# A minibinder against a DjlA co-chaperone domain

The target was the Co-chaperone DjlA N-terminal domain-containing protein from Yoonia.

Target sequence: MIRRIASFLGFDPEKPLRKKAAARVLSAMCHVGKCDGIIAAAEVALISDTIQRLTGRSFAPTEIMQMADQTRPNLEPQDYIAFGTGLRAEEKAVMIHGVLSIAISSGRIFPAEYVFVTTLAHGLGMHGTDFRRMLGLAIADMNARGA

Starting binder: MEELLELVKDDEEFLEAFEEYVKRNPENAPIIALLYLSAPDDMKISEEDFAEFVRQIRSLAPNSNLGEIYEAFQKFRERRSA

Here is the predicted structure of the unmutated complex.
């Protein structure tokens, strides 16, 4: 029996994401994590665990804090587009999955997080079906963690 | 809620996860529904149109509530689908 997932887009799901893609996923997750202000230690730990699980790449807490220090509020349109430039559809999906996981982690979603996620999804040119699938995965992850 | 239920009736995996999530996080149900309804449509957007959209959202966000921001997203989507 041929596995449908393994043949779509020619992507090997057992390999870690490319370093470039994983770094952009990290950047996007840090952006949403800072929507409320300073990234707390608990949120850094959550980003670390989440990005390793979703991308197969590990980032030390100091690397995550450095990325967070480089993020700025009020992104320009080209910044949203740049998150996805050169990324494959699966890499964009992982980015949205990670961002949604961070956004919903507190048990509520702030307006700034809503704006970032939805604007990013549009800037990525993401298909709505993929966005909805990633939303479903993010809330399923929350259900599994008992949050 | 009726609009969401009609939209997701063929998305059994999402509905299952959502129902379980709502039991623990009832306050977040409307926001999750809003995110689902805010998914991009499948039409391409020009960089110029996207840039104008981002500028409009930025001008609203400092002083706007979530409902006003959602309405701006809806107007953006309507322009693209016309």
């Amino acid at each position: 029996m041929i596995r449908r997932i393994a043949s779509f887009l020619g992507f090997d799901p057992e390999k870690p994401l490319r370093k470039k893609a994983a770094a952009r996923v990290l950047s996007a997750m840090c952006h949403v994590g800072k929507c409320d202000g300073i990234i707390a230690a608990a949120e850094v730990a959550l980003i670390s665990d989440t990005i390793q699980r979703l991308t197969g790449r590990s980032f030390a807490p100091t690397e995550i804090m450095q990325m967070a220090d480089q993020t700025r509020p009020n992104l320009e349109p080209q910044d949203y587009i740049a998150f996805g430039t050169g990324l494959r559809a699966e890499e964009k999906a992982v980015m949205i999955h990670g961002v949604l996981s961070i956004a919903i982690s507190s048990g509520r979603i702030f307006p700034a997080e809503y704006v970032f996620v939805t604007t990013l999804a549009h800037g990525l040119g993401m298909h709505g079906t993929d966005f909805r699938r990633m939303l479903g995965l993010a809330i399923a992850d929350m259900n599994a963690r008992g949050a | 809620m009726e609009e969401l239920l009609e939209l997701v009736k063929d998305d059994e995996e999402f509905l299952e996860a959502f129902e379980e999530y709502v039991k623990r996080n009832p306050e977040n149900a409307p926001i999750i529904a809003l995110l689902y309804l805010s998914a991009p449509d499948d039409m391409k957007i020009s960089e110029e149109d996207f840039a104008e959209f981002v500028r409009q959202i930025r001008s609203l966000a400092p002083n706007s509530n979530l409902g006003e921001i959602y309405e701006a997203f809806q107007k953006f989507r309507e322009r693209r689908s016309a």

All structures here were modeled, so every effect on binding is a prediction rather than a measurement.

## Helices 4 and 5

The first design combined I57M in binder helix 4 with L66V in helix 5. I57 had only grazed target V115, while L66 lay against target P111 and Y114. The pair ranked better than the starting binder and became the reference. M57 now packed against target V115, and V66 kept the leucine's partners. Methionine's longer reach may have filled a gap, although the two substitutions were not separated here.

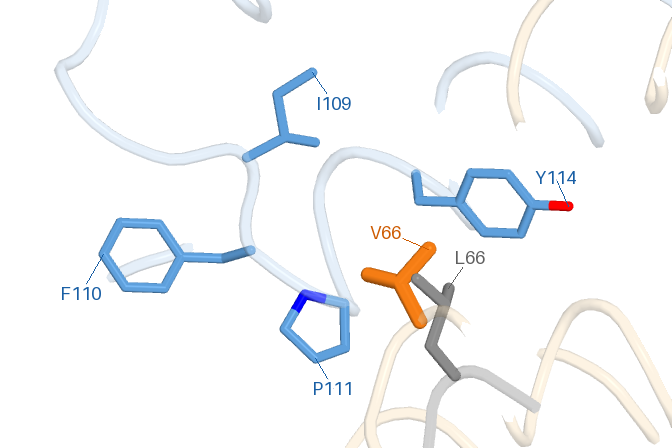
L66V beside target P111 and Y114, with the old side chain gray, the new one orange and target residues blue. Throughout, dashed lines are the polar contacts of just the one model drawn; a bond that most other predictions lack is treated as absent in the text.

F73I replaced a helix 5 ring that rested on target H122. Predicted binding was stronger, and the substitution was carried forward. I73 met target T118 instead, and the backbone of binder L34 gained a hydrogen bond to target Y114. The smaller side chain may have let the neighboring helices settle more closely.

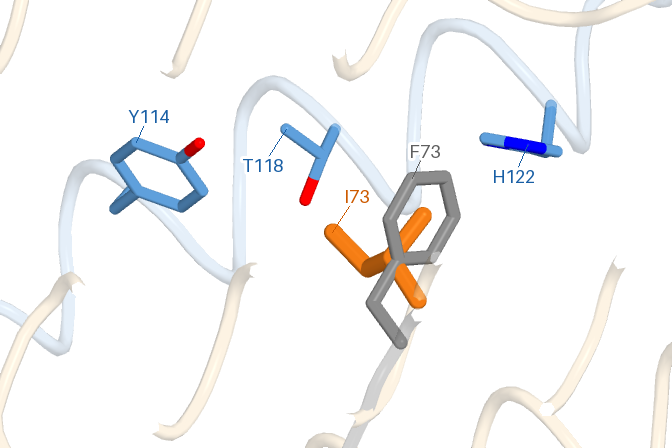
F73I with target Y114, T118 and H122.

## Helix 2 and the loops

F18A and N25F came together. In helix 2, F18 packed against target I139, while N25, in the following loop, lay at the fringe of target M142. The design ranked about level with the reference and was set aside. A18 nearly lost touch with target I139, whereas F25 covered target S106, G107 and M142, so a loss and a gain could have canceled.

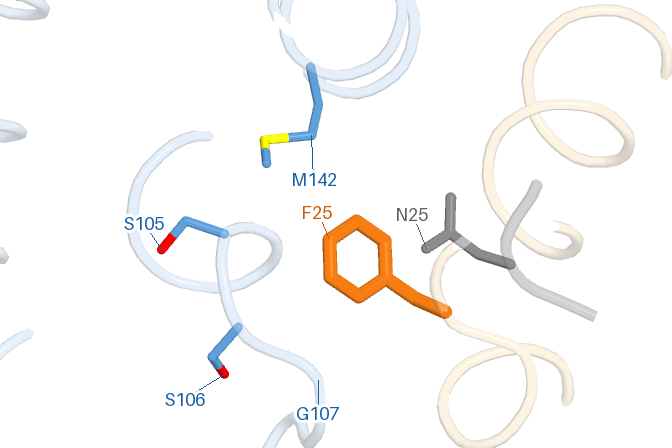
N25F with target S106, G107 and M142.

P40G was paired with R58Q. The loop residue P40 sat against target A121, H122 and F131 and shared a backbone hydrogen bond with target G128. R58, in helix 4, formed a salt bridge with target E76 and hydrogen bonds to the backbone of target N74 and L75. The combination was predicted to be neutral and was not kept. G40 merely brushed target R132, and Q58 lost the salt bridge but still reached target N74 and L75. New packing of binder M43 on target A121 may have compensated in part.

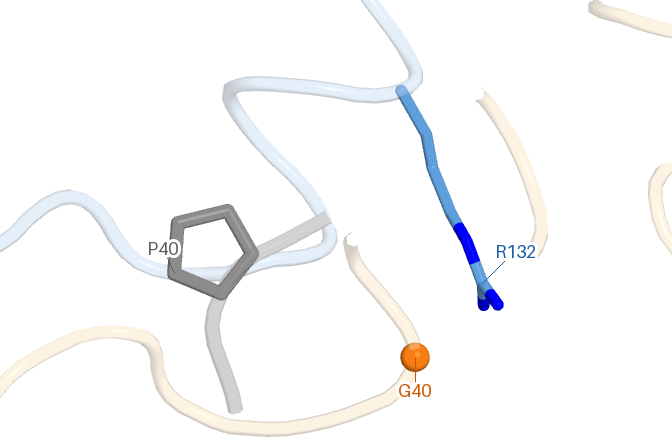
P40G near target R132, with the old binder laid onto the new pose.

E20Q removed the charge from a helix 2 residue that leaned on target N143. The ranking hardly moved, and the reference stood. Q20 made only glancing contact there, suggesting that this position contributed little.

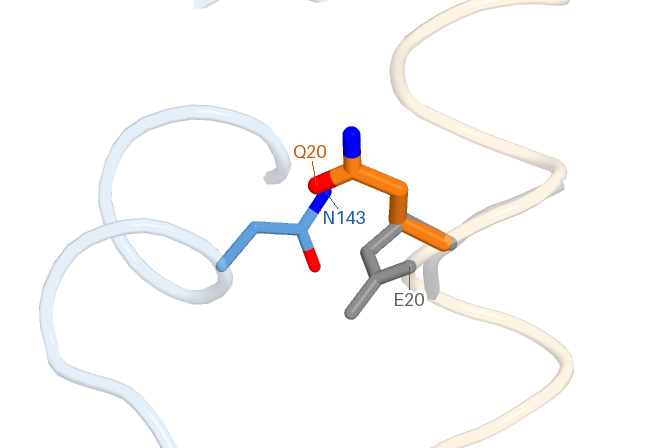
E20Q beside target N143.

N25F was then tried alone, again replacing the asparagine at the edge of target M142. It too was predicted to be neutral and was dropped. The ring covered the same patch as before, but binder F18 and R24 lost contacts with target I139 and N143, respectively. Since the result was alike with or without F18A, neither ring appeared decisive.

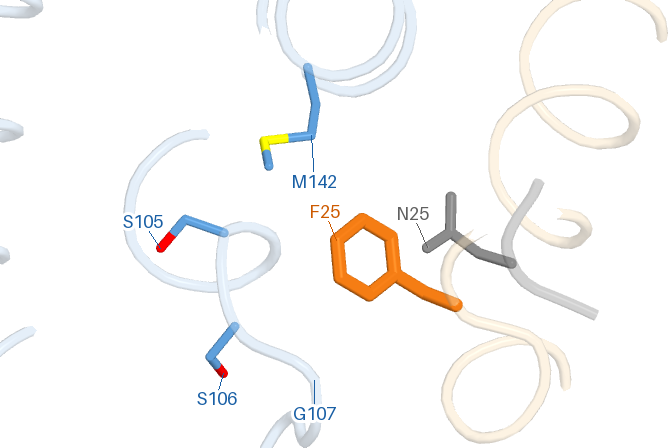
N25F alone, with target S106, G107 and M142.

## Helix 3 and the surrounding contacts

L35I and S38A both altered helix 3. L35 packed against target I109, Y114 and L135, and the side chain of S38 was hydrogen-bonded to target Y114. This design was inferior by the score and was discarded. I35 kept the leucine's packing partners and added target F131, but its backbone hydrogen bond to target Y114 disappeared, as did the serine's. Losing polar partners for the tyrosine was a plausible cause, though either substitution could have been responsible.

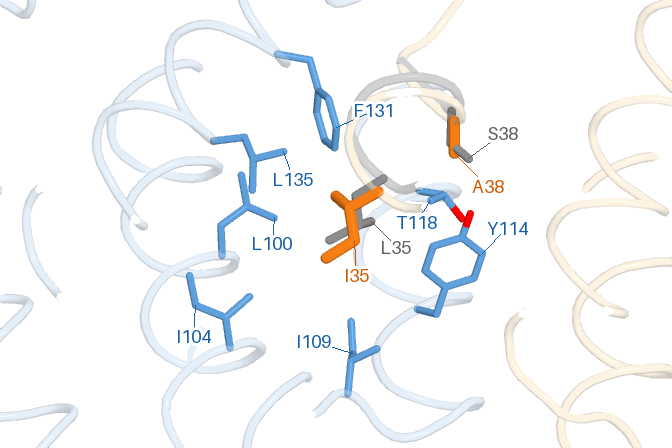
L35I and S38A among target I109, Y114, F131 and L135.

Y36H changed the helix 3 ring that lay along target R132. Predicted binding was essentially unchanged, so tyrosine stayed. Histidine packed against the same arginine, implying that a smaller ring sufficed, and a new salt bridge between binder E13 and target R133 brought no evident benefit.

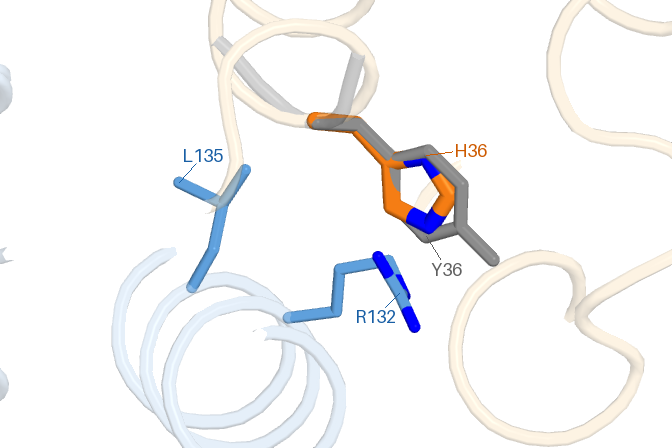
Y36H with target R132 and L135.

The next design joined N28D in helix 3 to F53I in helix 4. N28 touched target G107 and R108, and F53 packed against target T119 and H122. Together the substitutions were predicted to destabilize the complex, and they were not retained. D28 kept only target G107, despite a charge that might have suited the arginine, and I53 made no lasting contact. Either the missing ring or the new charge could have explained the decline.

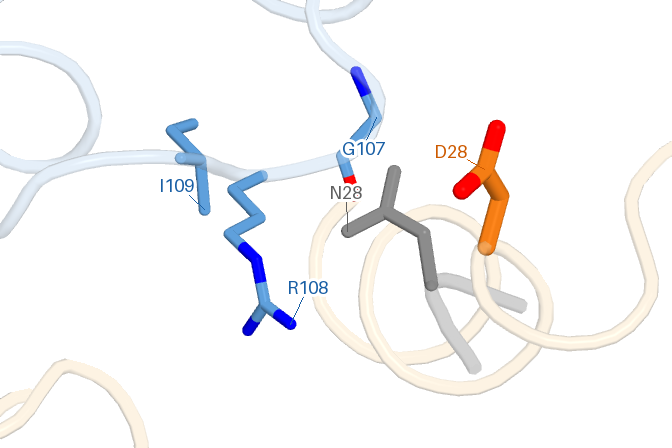
N28D with target G107, R108 and I109.

Y21F, F50Y, F53Y and V66L were introduced together. Y21, in helix 2, touched target I139, and F50, in helix 4, nestled among target P77, Y80, I81, T119, H122 and G123. F53 lay on target T119 and H122, and V66 on target P111 and Y114. The design was neither superior nor inferior by the score, leaving the reference in place. All the new side chains kept the old partners. In addition, F21 reached target M142, L66 reached target I109, and Y50 hydrogen-bonded to the backbone of target T119. The aromatic sites seemed indifferent to a hydroxyl.

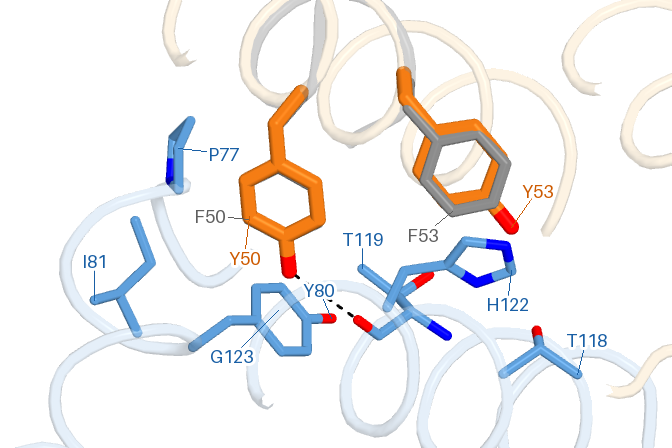
F50Y and F53Y with target P77, Y80, I81, T119, H122 and G123.

V66L alone restored the original leucine where valine touched target P111 and Y114. It ranked about the same, and valine remained. L66 again extended to target I109. Because either residue served, I57M was the likelier source of the first design's gain.

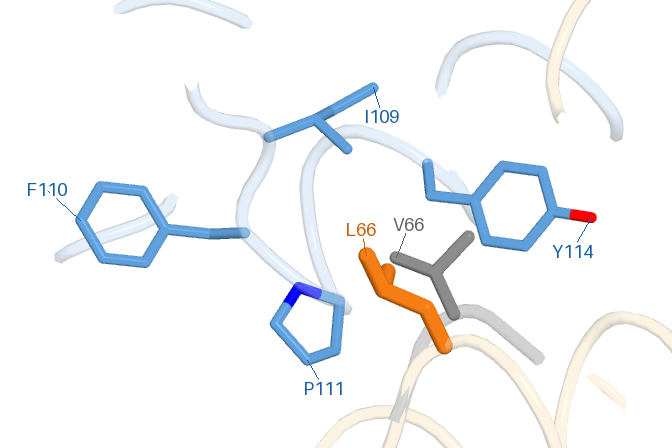
V66L with target I109, P111 and Y114.

L34I altered a helix 3 residue that met target Y114 through both packing and a backbone hydrogen bond. The substitution was predicted to be neutral and was left out. I34 largely withdrew from the tyrosine, so these contacts were apparently dispensable.

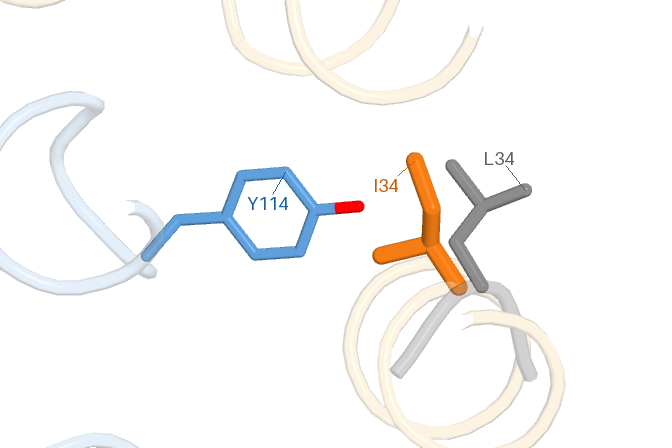
L34I beside target Y114.

## Across the binding face

A17Q and E20Q in helix 2 were combined with I31A in helix 3 and I69V in helix 5. A17 packed against target I139 and A140, with a backbone hydrogen bond to target N143, which E20 also touched. I31 contacted target I109 and Y114, and I69 contacted target P111, Y114 and V115. The set was predicted to be beneficial and became the reference. Q17 kept the alanine's contacts and added a side-chain hydrogen bond to target N143, while Q20 only skimmed that residue. A31 gave up target Y114, and V69 gave up target P111. E20Q had been neutral alone, so the new amide pairing or reduced crowding near target Y114 probably helped, but neither was isolated.

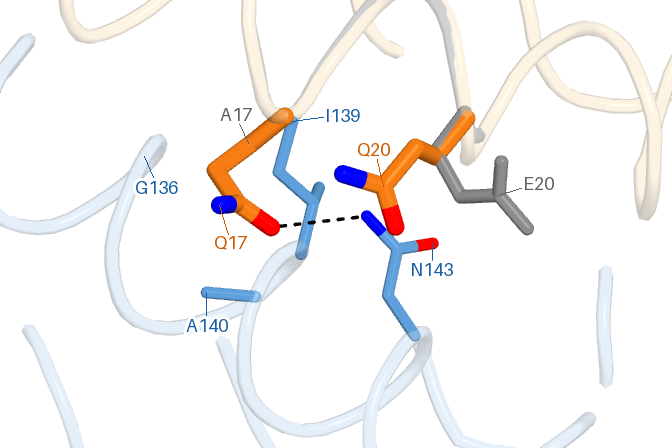
A17Q and E20Q with target I139, A140 and N143.

I32V and F50L shrank two hydrophobic side chains. I32, in helix 3, touched target I104, L135 and I139, and F50 filled its site between target P77 and G123. Predicted binding was about as strong as before, and the reference was retained. V32 kept only target L135, and L50 lost target Y80 and T119. Fresh packing by binder E47 on target I81 and binder F53 on target T118 may have offset the losses.

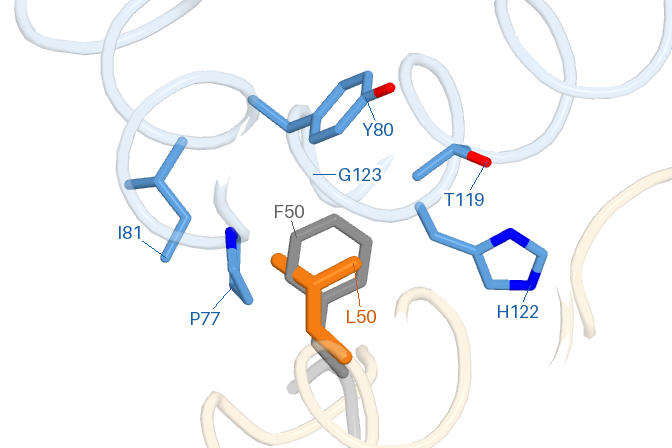
F50L with target P77, Y80, I81, T119, H122 and G123.

S38A by itself removed the hydroxyl that hydrogen-bonded to target Y114. The design ranked worse, so serine stayed. A38 still packed against the ring, but the serine's bond was gone, along with that from the backbone of binder L35. This pointed to a real role for polar contacts at the tyrosine, and S38A may have sufficed to explain the earlier decline with L35I.

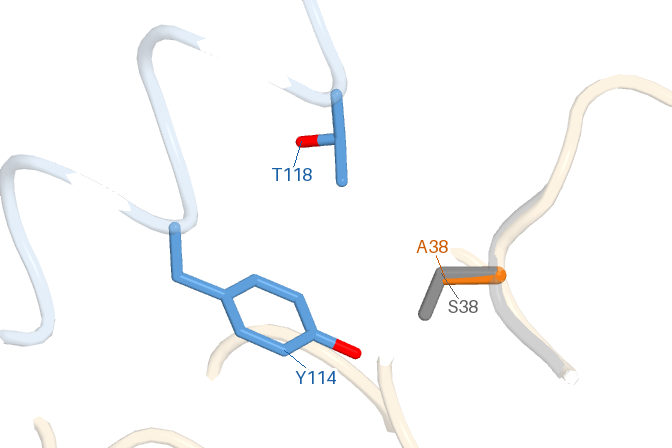
S38A with target Y114 and T118.

A39L, in the loop after helix 3, was combined with F50L, M57V and R58Q in helix 4. A39 fitted against target G128, F131 and R132, and F50 occupied its usual site. M57 packed against target V115, while R58 touched target N74 and paired with target E76. Predicted binding was far weaker, and the design was discarded. L39 left target G128 for H122, L50 again lost target Y80 and T119, V57 still touched target V115, and Q58 lost the salt bridge. F50L and R58Q had each appeared in neutral designs, so a crowding leucine at 39 or a shortened residue at 57 was suspect, although the losses could also have accumulated.

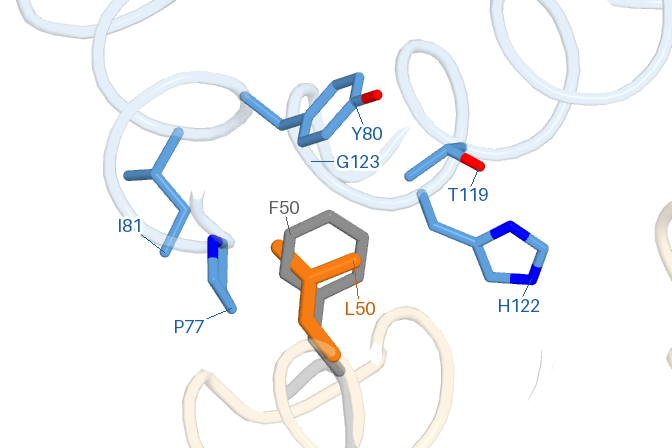
F50L amid target P77, Y80, I81, T119, H122 and G123.

## The interface as a whole

The best design carried A17Q, E20Q, I31A, I57M, L66V, I69V and F73I. It ranked far better than the starting binder, and its interface was predicted with confidence.

Final binder: MEELLELVKDDEEFLEQFEQYVKRNPENAPAIALLYLSAPDDMKISEEDFAEFVRQMRSLAPNSNVGEVYEAIQKFRERRSA

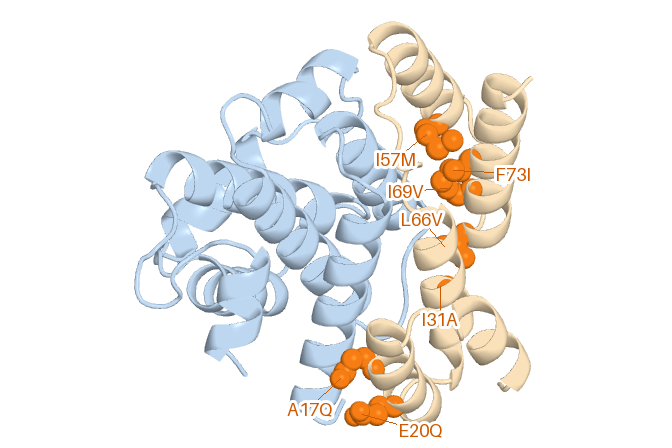
The final complex, with the target pale blue, the binder pale orange and side chains that differ from the start as orange spheres.

The predictions favored a broad hydrophobic face with a few well-placed polar groups. Target Y114 was central, surrounded by binder L34, L35, V66 and V69 and best served by a hydrogen-bonding serine at binder position 38. Binder F14, Y21 and I32 covered the patch around target L135 and I139, with glutamine at 17 reaching target N143.

Elsewhere on the binder, the favored pattern was a large hydrophobic residue at 50, an aromatic ring at 53 against target T119 and H122, methionine at 57 against target V115, and isoleucine rather than phenylalanine at 73. Extra contacts at binder positions 25 and 66 brought no predicted gain. The clearest thing to avoid was removing the S38 hydroxyl. On the less certain evidence of combined substitutions, the predictions also discouraged N28D with F53I, and bulk at 39 together with shortened side chains along helix 4.